# Edits to a minibinder against antitoxin HigA-2

The target is the bacterial antitoxin HigA-2.

Target sequence: MTRKKRNSRILQEVHEMASDLHRIGLIDKRRMREFDALCHLDVHEMPPQKIKSLRQQARVSQAVFAALLNTSVSTVQKWEIGDKKPSGPSLKLLNLIERKGLEAVL

Starting minibinder: DEDPPLSDEDLALEKILMRHLRASVKTSLAKRFRRFLERNPGASPAKIARVKRELRRQLDITALAFRTRLRRLFRDDDDD

All structures and effects on binding are computed estimates, and none has been tested experimentally.

## The first helix and the C-terminal end

The first mutant changes binder His20 to Leu and Ser24 to Ala, leaving the modelled interaction about the same. Leu20 keeps the histidine's contact with target Phe35 and exchanges Leu38 for Glu34. Ala24, like the serine, lies against target Ile27 and Arg31, suggesting that the hydroxyl is dispensable. The starting design remains the parent.

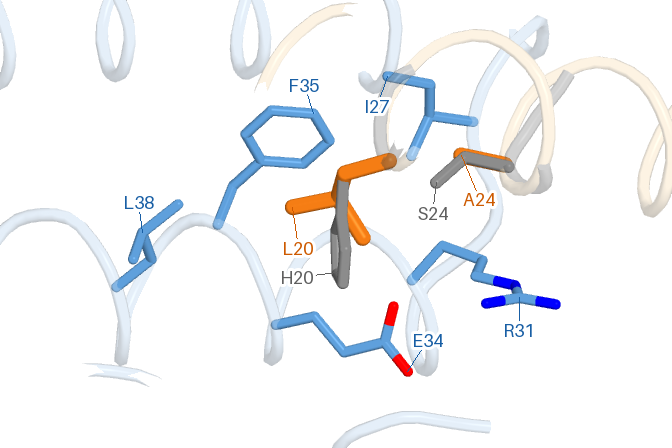
His20 to Leu and Ser24 to Ala near target Ile27, Arg31, Glu34, Phe35 and Leu38, with old side chains gray, new ones orange and target residues blue. Dashes in these pictures mark polar contacts in a single prediction; the text follows the consensus of the predictions, so the two can differ.

With Phe74 to Pro and Asp79 to Leu, the modelled interaction gets weaker. Phe74 contacts target Ile10 and makes a backbone hydrogen bond to Arg6, whereas Pro74 only grazes Arg9. Leu79 finds no lasting partner. The binder shifts and its Glu9 loses a salt bridge to target Arg3, possibly because proline distorts the helix end.

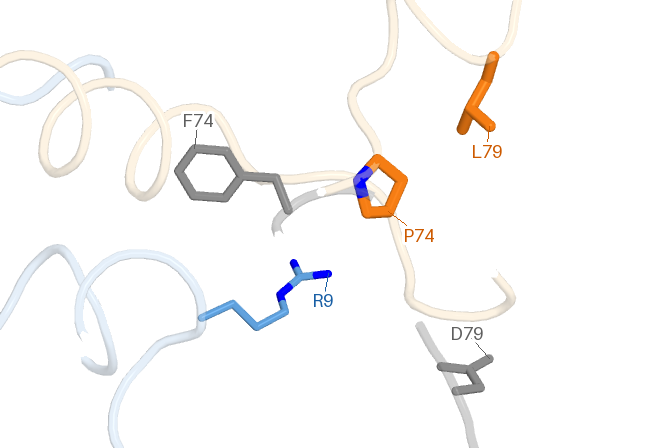
Phe74 to Pro and Asp79 to Leu, with target Arg9.

## The hydrophobic face and its margins

Changing Gln58 to Trp and Leu70 to Val makes the modelled interaction much weaker. In the parent, Gln58 brushes target Leu26, and Leu70 lightly touches target Ile10, Val14 and Met17. The mutant has no reliable placement, and these faint contacts do not explain so large a loss.

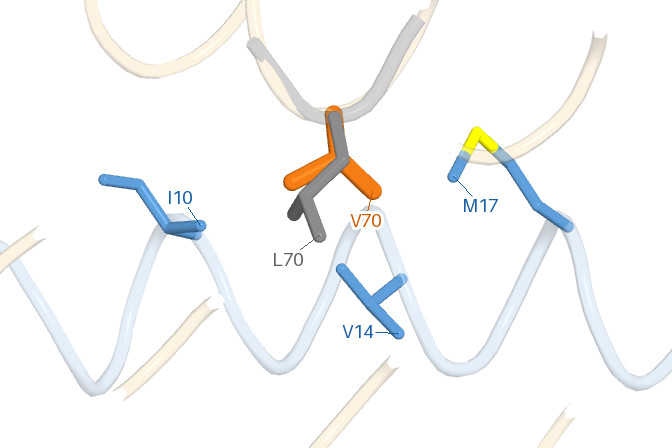
Leu70 to Val beside target Ile10, Val14 and Met17.

Leu17 to Trp with Leu70 to Ser also weakens the modelled interaction sharply. The parent's Leu17 rests against target Leu11 and Val14. Tryptophan may crowd that site while serine removes nonpolar surface nearby, but the binding geometry is too uncertain to tell.

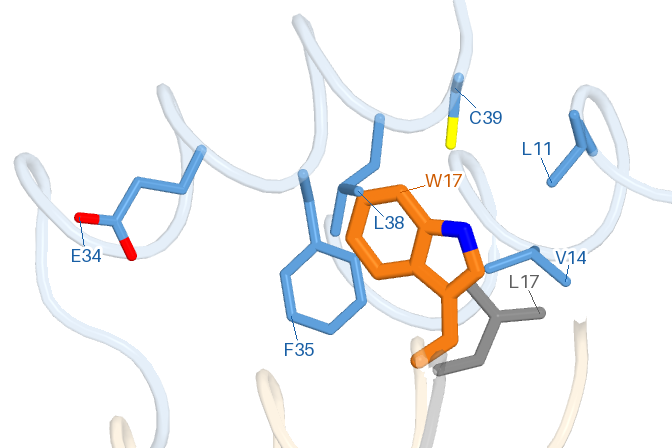
Leu17 to Trp overlaid on the parent's pose, near target Leu11, Val14 and Phe35.

For Thr62 to Ile and Phe66 to His, the modelled interaction is far weaker, with no dependable arrangement. Both original residues contact target Leu21, and Phe66 also covers Met17. A smaller, more polar ring plausibly suits this greasy patch less well, although the isoleucine may contribute.

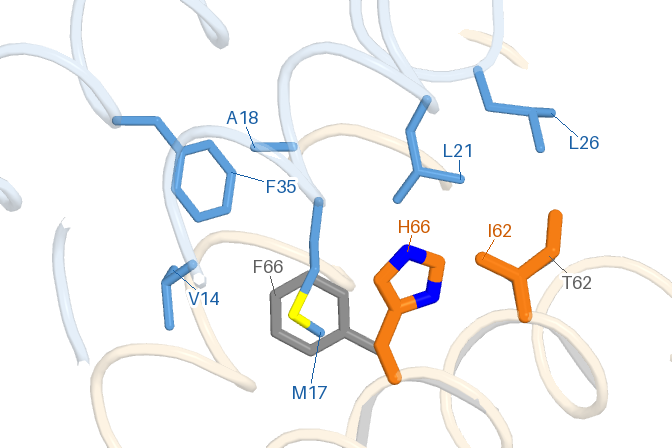
Thr62 to Ile and Phe66 to His overlaid on the parent's pose, near target Met17 and Leu21.

Pairing Leu21 to Ser with Leu73 to Lys greatly weakens the modelled interaction. In the parent, binder Leu21 meets target Phe35 and Leu73 lies along target Glu13. Lysine could in principle pair with that glutamate, but no settled complex emerges. Lost hydrophobic contact with Phe35 is one possible cause.

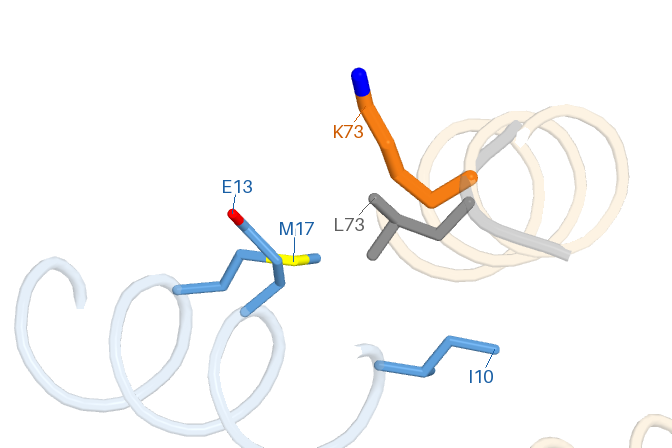
Leu73 to Lys overlaid on the parent's pose, near target Ile10, Glu13 and Met17.

The mutant carrying Phe66 to Ile and Leu70 to Phe has a much weaker modelled interaction and cannot be placed with confidence. Both positions face target Met17 in the parent, and both stay nonpolar, so shape probably matters as well as hydrophobicity.

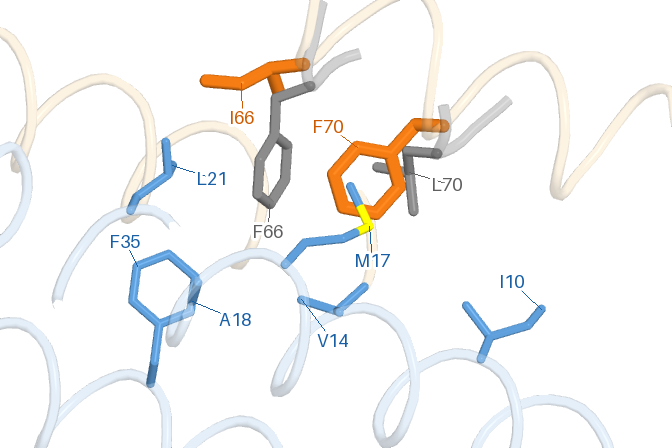
Phe66 to Ile and Leu70 to Phe overlaid on the parent's pose, near target Val14, Met17 and Leu21.

After Leu13 to Ile and Lys31 to Val, the modelled interaction weakens steeply and the binder's position becomes uncertain. Leu13 only skims target Asn7 and Leu11, while Lys31 forms a salt bridge with target Asp28. Valine cannot supply that charge, and both replacements are β-branched, which tends to disfavor helices.

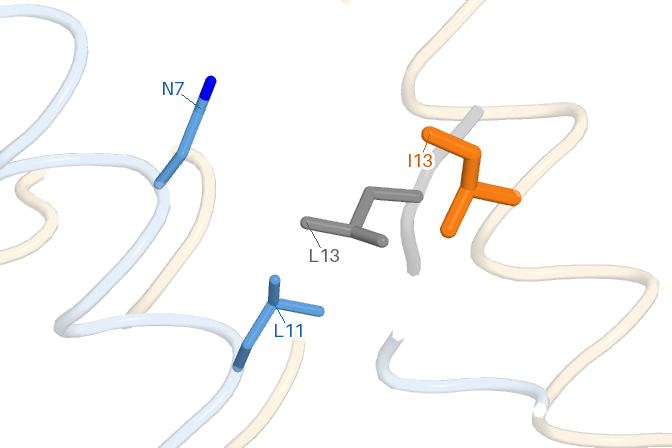
Leu13 to Ile beside target Asn7 and Leu11.

Combining Pro4 to Asp, Val51 to Phe and Leu73 to Ile gives a far weaker modelled interaction, without a credible pose. Of the original residues, only Leu73 steadily touches the target, at Glu13. The contacts do not account for the result, and an effect on the binder's own fold is possible.

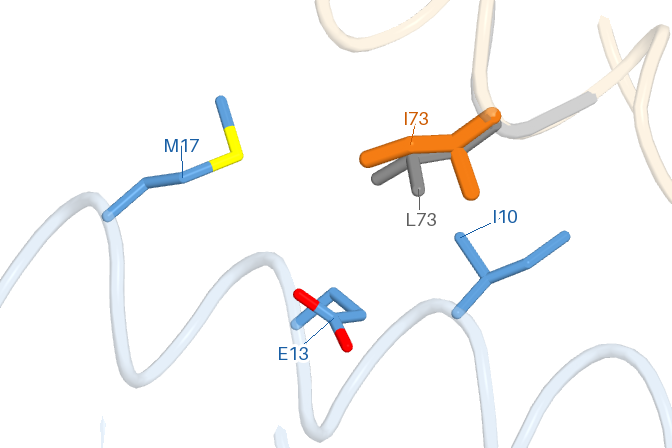
Leu73 to Ile overlaid on the parent's pose, near target Ile10, Glu13 and Met17.

Leu17 to Tyr and Ser28 to Asp leave the modelled interaction much weaker and the geometry unresolved. The parent's Ser28 sits against target Leu26 and hydrogen-bonds to its backbone. Aspartate is poorly suited to donating such a bond and brings negative charge near target Asp28. Tyrosine may also fit badly against target Leu11 and Val14.

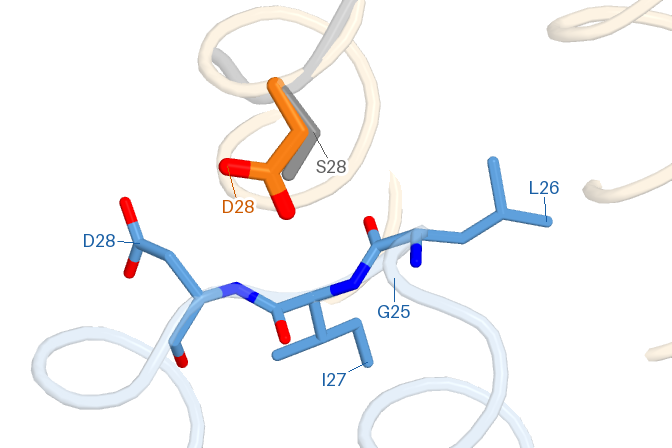
Ser28 to Asp overlaid on the parent's pose, near target Gly25, Leu26, Ile27 and Asp28.

With Ser7 to Arg, Ile16 to Phe and Phe66 to Ala, the modelled interaction again gets far weaker, and no pose is convincing. Ser7 and Ile16 only graze target Arg3 and Leu38, respectively. Arginine may repel Arg3, and alanine removes the ring that covers target Met17 and Leu21.

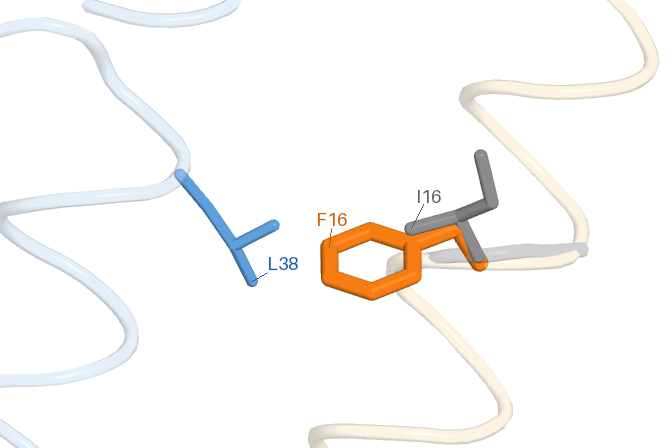
Ile16 to Phe overlaid on the parent's pose, near target Leu38.

A large weakening of the modelled interaction follows Leu13 to Pro and Leu73 to Phe. The mutant docks in no definite way. Proline probably disrupts the first helix, so little can be inferred about a ring beside target Glu13.

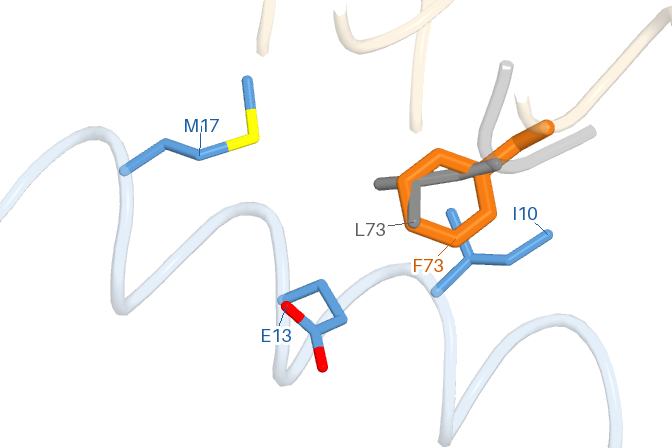
Leu73 to Phe overlaid on the parent's pose, near target Ile10, Glu13 and Met17.

His20 to Val with Leu70 to Phe makes the modelled interaction much weaker, again without a trustworthy placement. Valine may be too short to reach target Phe35 as histidine and leucine do. Every mutant altering Leu70 fares poorly, hinting at a snug site, though each carries another edit.

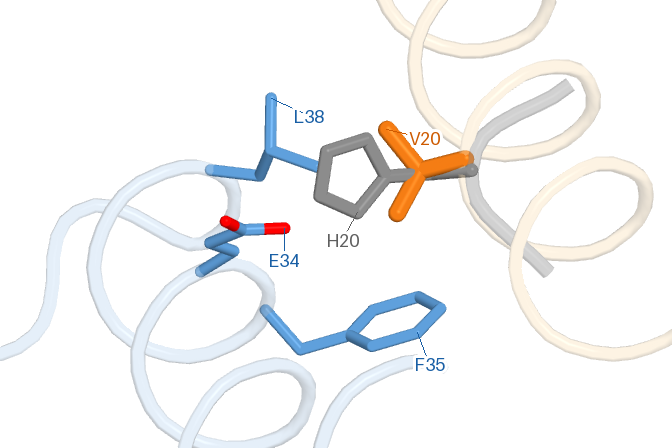
His20 to Val overlaid on the parent's pose, near target Glu34, Phe35 and Leu38.

## Around the target's loop and N-terminal helix

Ser28 to Thr and Phe74 to Met make the modelled interaction stronger. Thr28 retains the contact and hydrogen bond with target Leu26 while adding a methyl group. Met74 keeps the backbone bond to target Arg6 but loses the contact with Ile10. Binder Arg69 gains a salt bridge to target Glu13, while binder Asp77 loses one to target Arg9. Neither edit can be credited separately, and this mutant becomes the parent.

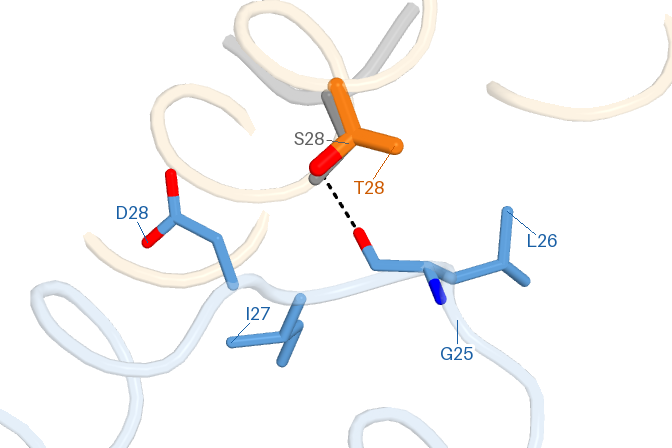
Ser28 to Thr beside target Gly25, Leu26, Ile27 and Asp28.

On the new parent, Leu17 to Glu and Ser24 to Val weaken the modelled interaction drastically, leaving no well-defined complex. Glutamate would put a charge against nonpolar target Leu11 and Val14. Valine may crowd target Ile27 and Arg31, where serine and alanine both fit.

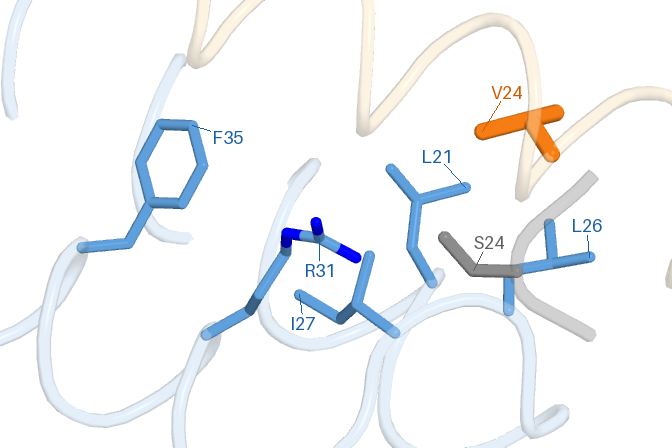
Ser24 to Val near target Leu26, Ile27, Arg31 and Phe35.

The modelled interaction is essentially unchanged by Ala23 to Tyr and Arg69 to Lys. Tyr23 leans on target Arg31, which alanine hardly reaches, but binder Thr27 loses its hydrogen bond to that arginine. Lys69 keeps the contact with target Met17 without the salt bridge to Glu13. Gains and losses may cancel, and the parent is retained.

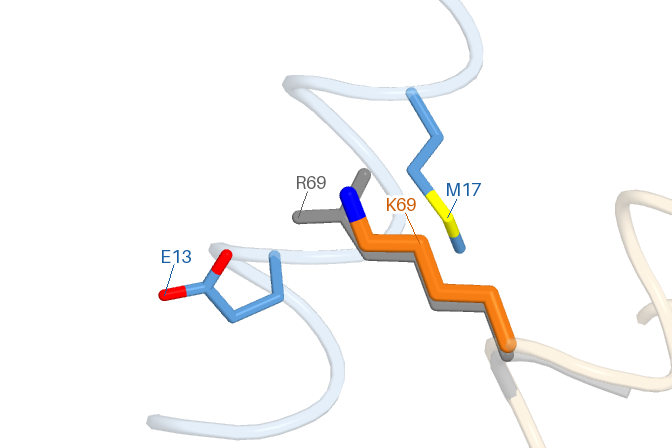
Arg69 to Lys beside target Glu13 and Met17.

With Ser7 to Asp, Leu73 to Thr and Asp77 to Ile, the modelled interaction gets stronger. Asp7 turns a hydrogen bond with target Arg3 into a salt bridge, and Thr73 still contacts target Glu13. Where Asp77 only brushes target Arg6, Ile77 nestles against Met1, Arg6, Arg9 and Ile10. Binder Leu13 and Met74 also engage Ile10, and binder Asp78 pairs with Arg6. Better charge matching and nonpolar packing probably both help, and all three edits carry forward.

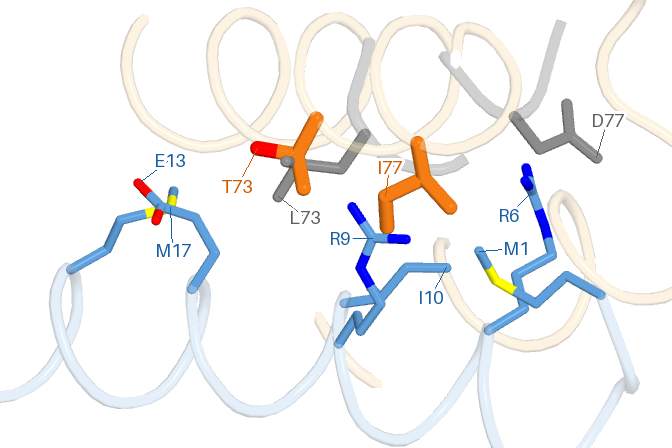
Leu73 to Thr and Asp77 to Ile near target Met1, Arg6, Arg9, Ile10 and Glu13.

His20 to Leu together with Thr27 to Asp strengthens the modelled interaction, and both edits are kept. Leu20 contacts target Glu34 and Phe35, as the parent's histidine does. Asp27 replaces a hydrogen bond to target Arg31 with a salt bridge. Because Leu20 appears in an earlier neutral mutant, the new charge pair is the likelier cause, though it is never tested alone.

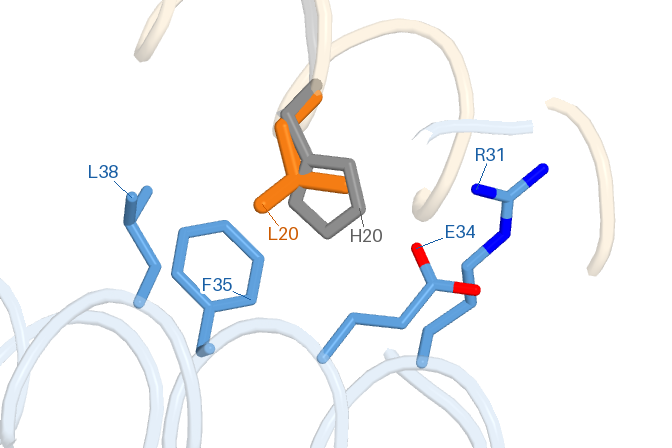
His20 to Leu near target Arg31, Glu34, Phe35 and Leu38.

## The whole interface

This last mutant is the best overall, with a confidently modelled interface and a predicted interaction far stronger than the starting design's. It carries Asp7, Leu20, Asp27, Thr28, Thr73, Met74 and Ile77.

Final minibinder: DEDPPLDDEDLALEKILMRLLRASVKDTLAKRFRRFLERNPGASPAKIARVKRELRRQLDITALAFRTRLRRTMRDIDDD

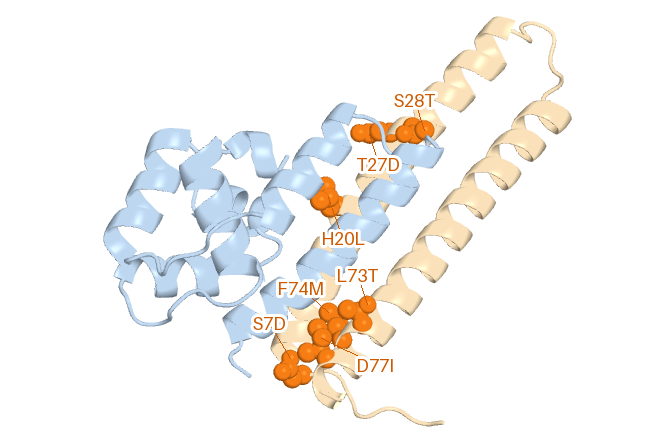
The final complex, with the target pale blue, the binder pale orange and side chains that differ from the start as orange spheres.

The predictions favor a closely fitted nonpolar center. Binder Leu17 meets target Leu11 and Val14, binder Leu20 and Leu21 meet target Phe35, and binder Thr62 and Phe66 cover target Leu21, with Phe66 also on Met17. Binder Leu13, Met74 and Ile77 gather around target Ile10.

Around this center, the models favor complementary charges: acidic binder residues at 7, 9, 10 and 78 for target Arg3 and Arg6, Asp27 for target Arg31, Lys31 for target Asp28, and Arg69 for target Glu13 and Asp20. A small hydroxyl residue at binder position 28 suits the backbone of target Leu26, and a small side chain suits position 24.

Since the edits come in combinations, the cautions for individual binder positions are tentative. The predictions argue against aromatic or charged residues at 17, replacing Leu21, Phe66 or Leu70, acid at 28, losing the positive charge at 31, and proline within the contacting helices.